# Nanobody variants against a DUF86 protein

The target is a DUF86-containing protein from Desulfofervidus auxilii.

Target sequence: MILKERIIKERVKELKEVIENLKEISQLSQDEFVSSYKHYWLAERGLQLAAEILFDIGNHILAGYYKISAKDYEDILDKLKEMKVISPNLRNRLLGLGGFRNILVHEYLIIDRNKIYDELKTGLIDFEDFIKETISWLKKVK

Starting nanobody (both chains are numbered sequentially): QVQLVETGGGLVQPGGSLRLSCTASGFTFSDFNMTWYRQAPGKQRELVAVIYPDSTSKNYTDSVRGRFTISRDNTKNMVYLQMNSLKPEDTAVYYCNVRRHPSWGQGTQVTVSS

Predicted starting complex, target first:
Amino acid sequence: MILKERIIKERVKELKEVIENLKEISQLSQDEFVSSYKHYWLAERGLQLAAEILFDIGNHILAGYYKISAKDYEDILDKLKEMKVISPNLRNRLLGLGGFRNILVHEYLIIDRNKIYDELKTGLIDFEDFIKETISWLKKVK
Amino acid sequence: QVQLVETGGGLVQPGGSLRLSCTASGFTFSDFNMTWYRQAPGKQRELVAVIYPDSTSKNYTDSVRGRFTISRDNTKNMVYLQMNSLKPEDTAVYYCNVRRHPSWGQGTQVTVSS
């Protein structure tokens, strides 16, 4: 796989749009959020998309630039940290995201709306920082 | 399978202190962010504190910042919550949890009343 800067920029744009939509939902109180299927279904899908885009960007960088094959989602994060694409702090903040995405896709019966709400309130910054660090990396390797 | 056992709850007067403990098993403890949640009667379960694998990076909800301290011992698979200057509004069942993981323990009751 060859690194394509345009693919990274396109995915970053898509991730920004998803984050902005999730921020709108995050304006609800916790009680309003957990009682409205319109909101928690959108948040679940939005968080799934955000995680998938993050991992798509990470895998493209690893395979296309570093020629590294990651074994799973969490390995993508480890390899990105090892190659200094993302900081150790950001890698730590993103831990568990792969498992979380798998729950959203495969384990709908155990989705916890309060944990979805927590991601909206405290986790969106992790995605924003991933964007910032990815853009910074991209500028550095050009 | 993930197992989480919370202990250390009890009845305490306002201004008092408690130290909660959580024993975790069934996963590689040192690879995960650990959290404390709480649920007051009639309310949603809410995040209280997060601690990262490095044992020094931490975050707290505003209502407990400065009064509660989360800590962990990666060699014993333990998470702790030191709760100082307790207030009646801290009355809740407290749960430890693996961040972004669906498993819950039974929790431990904290009651703050005069």

All structures and outcomes described here are computed predictions, not experimental measurements.

## P53A

The P53A variant's affinity is estimated to be far higher than that of the starting design. In the binder's CDR2, Ala53 only grazes target Asn92 and Leu95, as proline did, but binder Asn33 now packs against Leu95. Removing the proline ring may let the neighboring loops settle against the target. This variant becomes the working design.

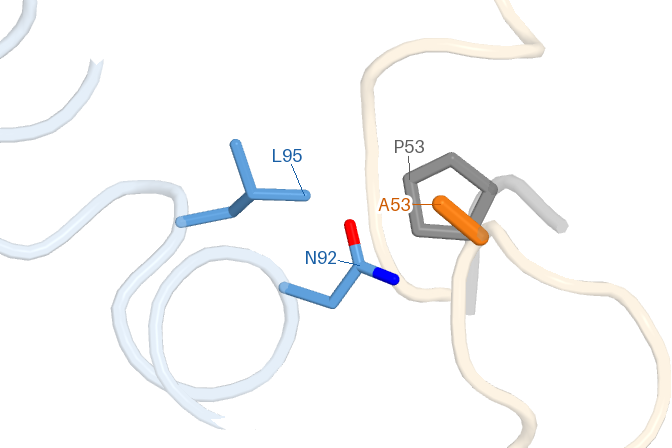
P53A near target Asn92 and Leu95, with the old side chain in gray, the new one in orange and target residues in blue. Dashes in these pictures mark polar contacts in a single prediction; some don't hold up in repeat predictions, and the text doesn't count them.

## R100H

Predicted engagement of the target wanes sharply with R100H. In CDR3, Arg100 hydrogen-bonds to the backbone of target Arg93 and Leu95, packs against Gly96 and Phe100, and forms salt bridges with Glu119 and Asp126. Histidine keeps the Leu95 bond and this packing, and hydrogen-bonds to Glu119. Shorter and mostly neutral, it loses the salt bridges, which probably explains the decline even though binder Arg99 gains one with Glu119. Arg100 stays.

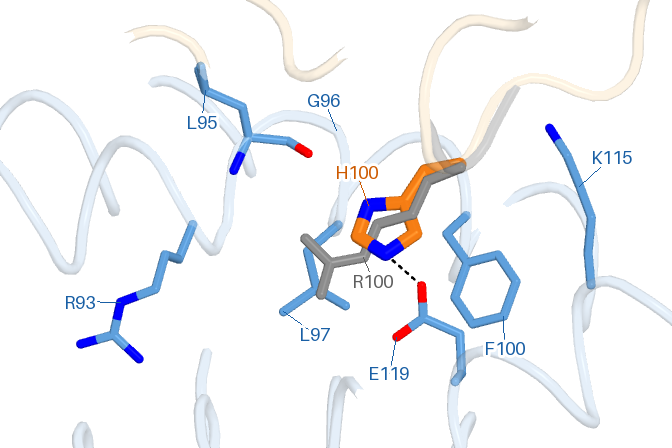
R100H with target Arg93, Leu95, Gly96, Phe100 and Glu119.

## R100L

The modelled consequence of R100L is greatly weakened binding. The variant cannot be placed reliably on the target, so its contacts are unknown. Leucine offers neither charge nor side-chain hydrogen bonds, and presumably cannot satisfy the backbone oxygens and acidic groups around Arg100. It is discarded.

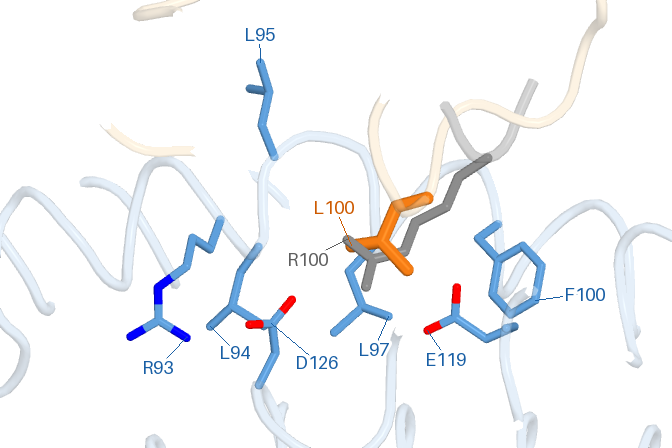
R100L with target Arg93, Leu95, Phe100, Glu119 and Asp126.

## Y52M

The Y52M variant's estimated affinity falls far below that of the working design. Tyr52 in CDR2 lies against target Arg93, whereas the methionine variant has no dependable binding geometry. A flexible thioether chain is apparently a poor substitute for tyrosine's flat, polar-tipped ring, and Tyr52 remains.

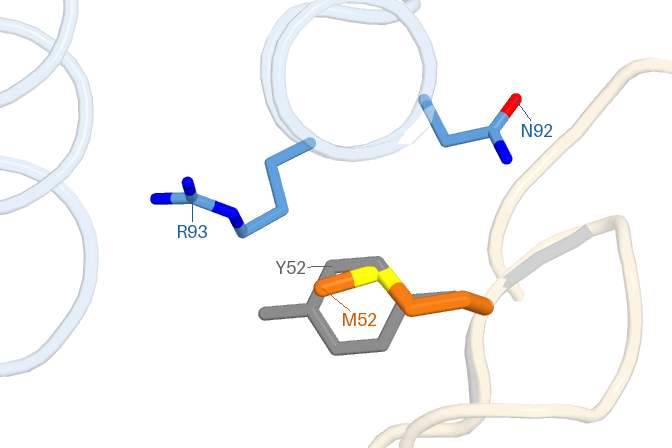
Y52M laid onto the earlier design's pose, beside target Asn92 and Arg93.

## Y52G

Engagement by the Y52G variant is predicted to drop steeply, and its position on the target is uncertain. Glycine removes the side chain that covers target Arg93 and may also loosen CDR2. The working design is unchanged.

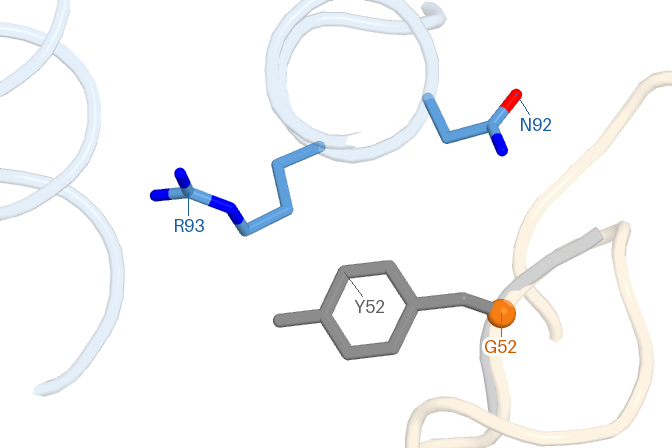
Y52G superimposed on the earlier pose, near target Asn92 and Arg93.

## R100W

R100W results in much weaker computed binding. Tryptophan packs broadly in the target, including against Leu94, Leu97, Phe100 and Phe127, and hydrogen-bonds to Asp126 and the Arg93 backbone. However, the salt bridges disappear and the binder shifts, costing framework Gln44 and Arg45 contacts with target Val34, Asn114 and Gln30. Extra packing seems unable to compensate for the lost charge and the displacement, so arginine is kept.

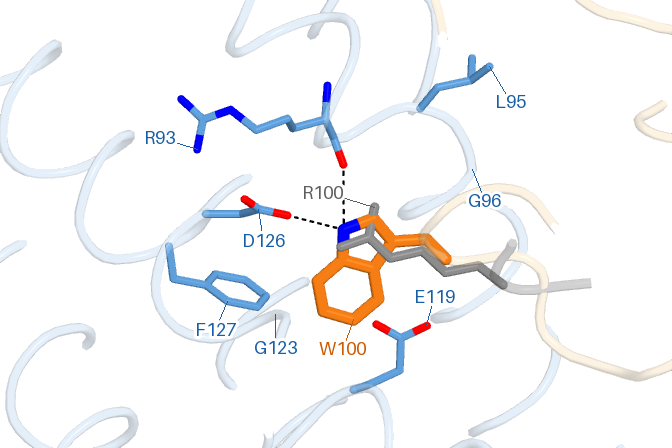
R100W with target Arg93, Gly96, Glu119, Asp126 and Phe127.

## R99I

Affinity is estimated to be far lower for R99I than for the working design. Arg99 in CDR3 forms a salt bridge with target Asp126 and a hydrogen bond to the Arg93 backbone. Isoleucine's side chain can make neither, a likely reason that no trustworthy complex emerges. The replacement is dropped.

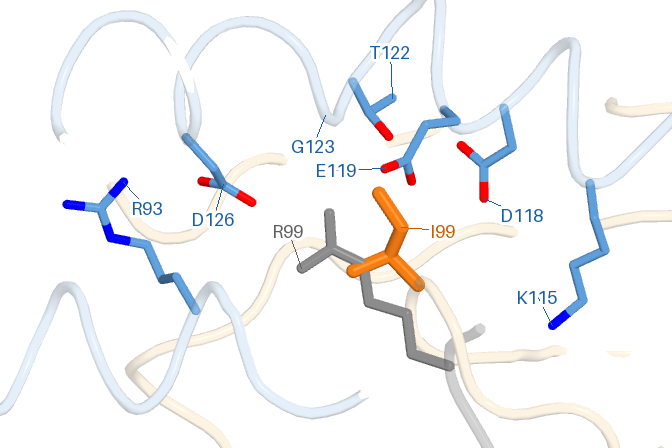
R99I with target Arg93, Glu119, Thr122 and Asp126.

## Y52T

Modelled engagement diminishes greatly with Y52T, and the binding orientation is unresolved. Threonine has a hydroxyl but is probably too short to lie along target Arg93 as tyrosine does. Tyr52 is retained.

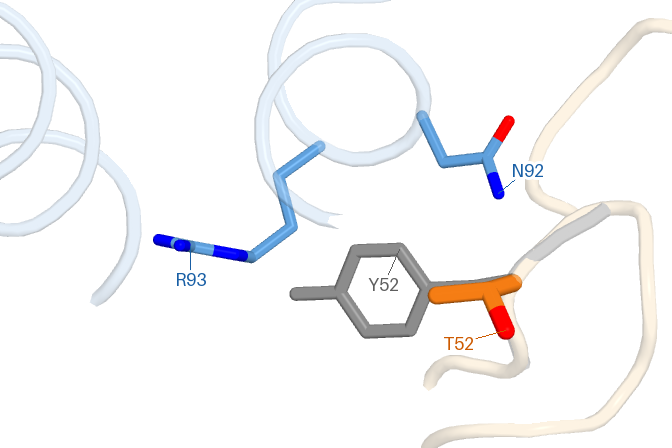
Y52T overlaid on the earlier pose, with target Asn92 and Arg93.

## Y52F

The predicted consequence of Y52F is severely weakened binding, again without a credible placement. Phenylalanine lacks only tyrosine's hydroxyl, so this position appears to need both the ring and its polar tip. Packing against target Arg93, the only contact seen for Tyr52, does not explain the hydroxyl's role. The working design keeps tyrosine.

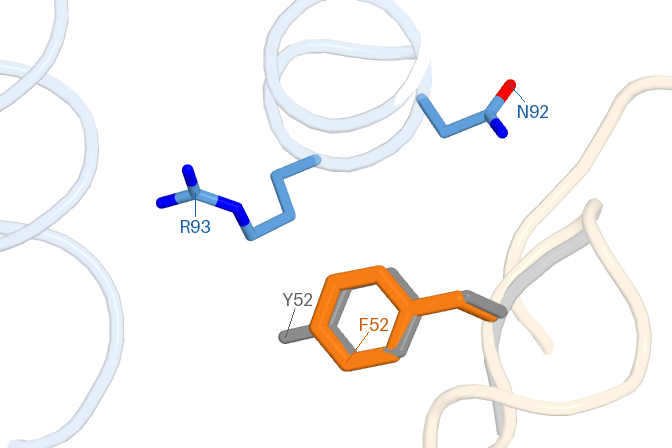
Y52F laid onto the earlier pose, next to target Asn92 and Arg93.

## D31R

The D31R variant's affinity is estimated to exceed that of the working design. Asp31 in CDR1 merely brushes target Leu95, while arginine reaches a salt bridge with Asp78. That pairing plausibly outweighs the nearby positive charge of target Arg91. Elsewhere, binder Arg45 gains a salt bridge and Trp104 gains packing with target Asp112, although Asn33 no longer packs against Leu95. Arg31 joins Ala53 in the working design.

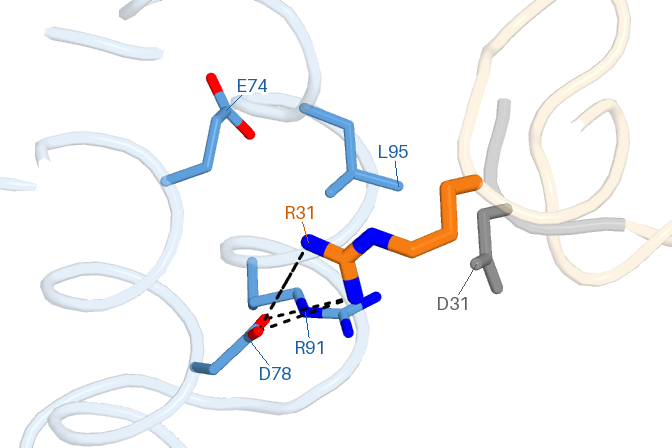
D31R with target Glu74, Asp78, Arg91 and Leu95.

## R100H revisited

Predicted engagement wanes markedly when R100H is made in the updated design. Histidine still packs against target Gly96 and Phe100 and hydrogen-bonds to Glu119, but arginine's salt bridges and its bonds to the target backbone are gone. So are the new Asp112 contacts. Links from binder Ser57 to target Asn89 and from binder Arg99 to Glu119 apparently cannot offset these losses, and Arg100 stays.

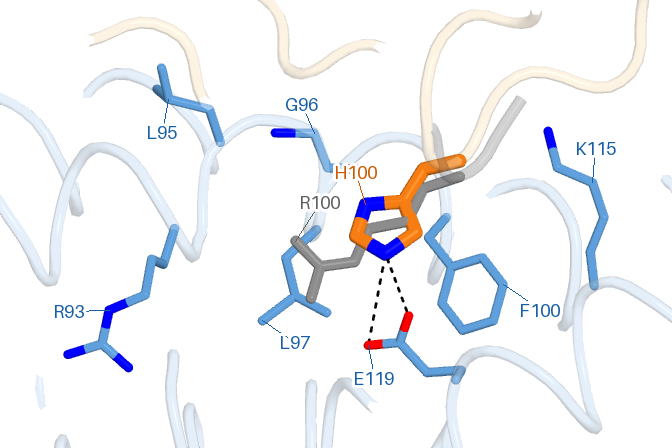
R100H with target Arg93, Leu95, Gly96, Phe100 and Glu119.

## R99I revisited

In the updated design, R99I leads to much weaker modelled binding. This time a complex is resolved: the salt bridge to target Asp126 is lost, and Ile99 finds no consistent partner. Binder Gln44 also loses its hydrogen bond to target Asn114. The result supports a need for positive charge here, and Arg99 remains.

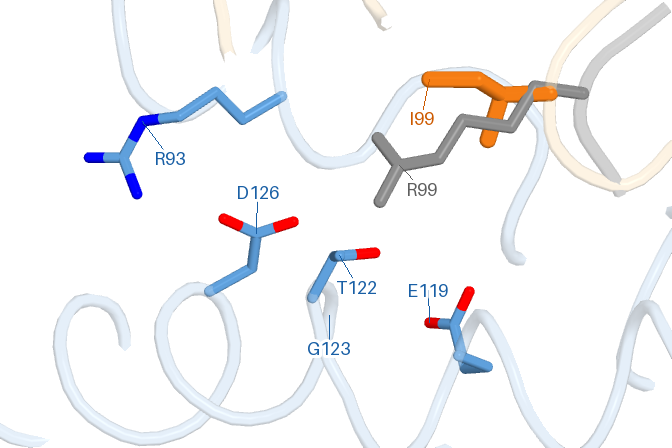
R99I with target Arg93, Glu119, Thr122 and Asp126.

## F32R

Estimated affinity is higher for the F32R variant than for the working design. Phe32 in CDR1 has no stable contact with the target, and arginine only skims Gly96, while binder Arg100 gains packing against target Glu119. These small changes do not clearly explain the gain, which may be indirect. Arg32 is carried forward.

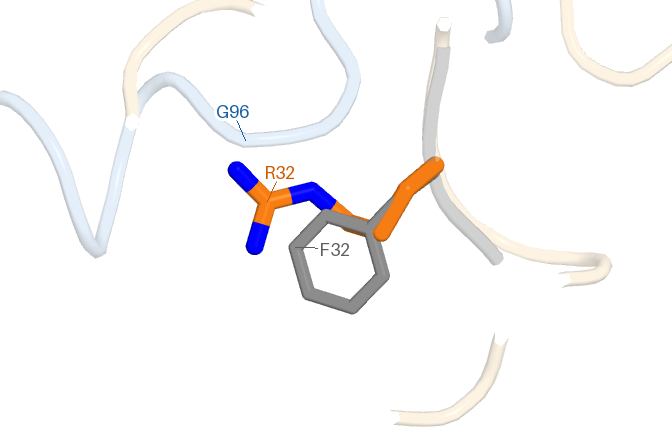
F32R beside target Gly96.

## V98K

Computed engagement falls off sharply with V98K. Val98 in CDR3 makes only glancing contact with target Lys115, and lysine makes no lasting contact at all. Binder Asn97 loses its hydrogen bond to Lys115, and binder Arg45 and Arg100 lose packing against target Asn114 and Glu119, respectively. Valine may support the loop's shape in a way that a long, charged chain cannot. It is retained.

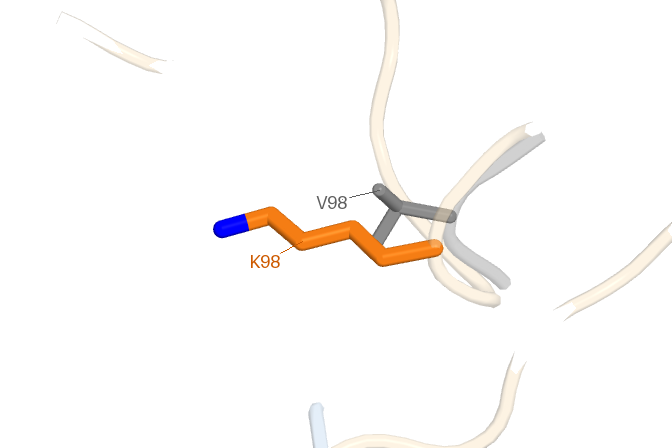
V98K, with no target residue close enough to be drawn.

## S57A

The predicted consequence of S57A is essentially preserved binding. Ser57 in CDR2 lies just within reach of target Asn89, and alanine gives up this marginal contact. The hydroxyl seems to contribute little, and with no clear gain the working design keeps serine.

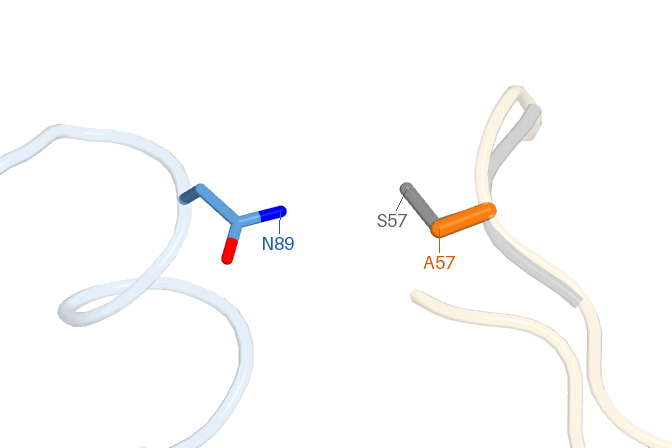
S57A near target Asn89.

## N97S

The N97S variant's affinity is estimated to be higher than that of the working design. At the base of CDR3, serine hydrogen-bonds to target Lys115 just as asparagine did, while binder Arg45 loses its salt bridge with target Asp112. The contacts do not account for the improvement, though the smaller side chain may fit more easily. Ser97 is adopted.

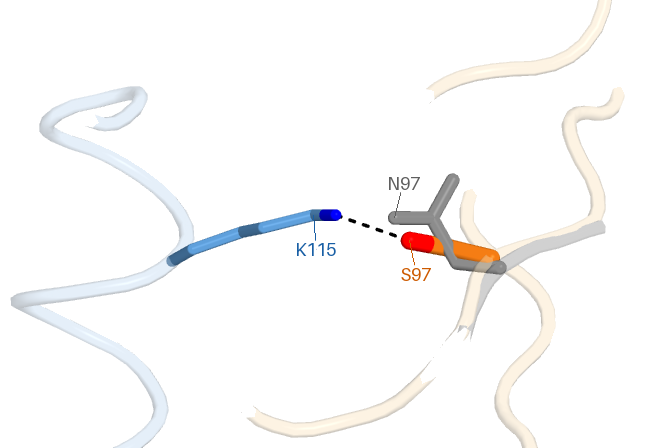
N97S with target Lys115.

## The final design and the target's preferences

The best design combines P53A, D31R, F32R and N97S. It is predicted to bind far better than the starting nanobody, with a confidently modelled interface.

Final sequence: QVQLVETGGGLVQPGGSLRLSCTASGFTFSRRNMTWYRQAPGKQRELVAVIYADSTSKNYTDSVRGRFTISRDNTKNMVYLQMNSLKPEDTAVYYCSVRRHPSWGQGTQVTVSS

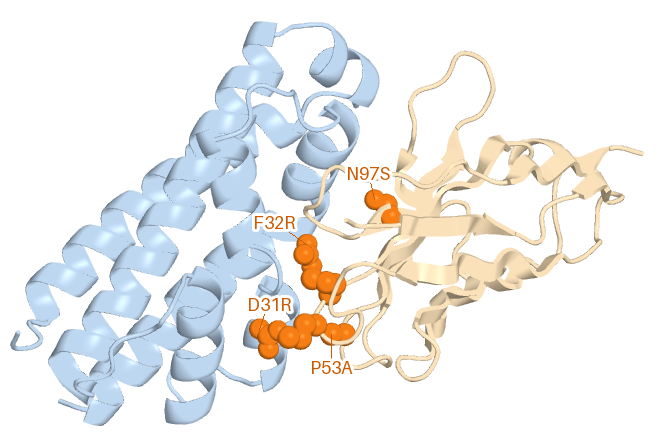
The final complex, with the target in pale blue, the binder in pale orange and side chains that differ from the start as orange spheres.

The predictions favor long, positively charged side chains facing the target's acidic helical residues. Binder Arg100 pairs with Glu119 and Asp126, Arg99 with Asp126, and Arg31 with Asp78. Both CDR3 arginines also hydrogen-bond to the target backbone, including that of Arg93, whose side chain packs against binder Tyr52. Alanine is favored at binder position 53, arginine at 32 and a small hydrogen-bonding residue at 97, facing target Lys115. Position 57 accepts serine or alanine.

The framework extends the interface: Tyr37 and Leu47 meet target Asp118, Gln44 and Arg45 meet Gln30 and Asn114, and Trp104 meets Asp112 and Lys115. Binder Asn33 bonds to the target's Asn92 backbone, and binder Pro102 packs against target Ile103 and Ile111. These binder positions were not varied, so their preferences are untested.

The predictions argue against replacing Arg99 or Arg100 with uncharged residues, even one that adds packing, and against exchanging Tyr52, even for phenylalanine. Positive charge is not favored everywhere, as lysine in place of Val98 greatly weakens modelled binding.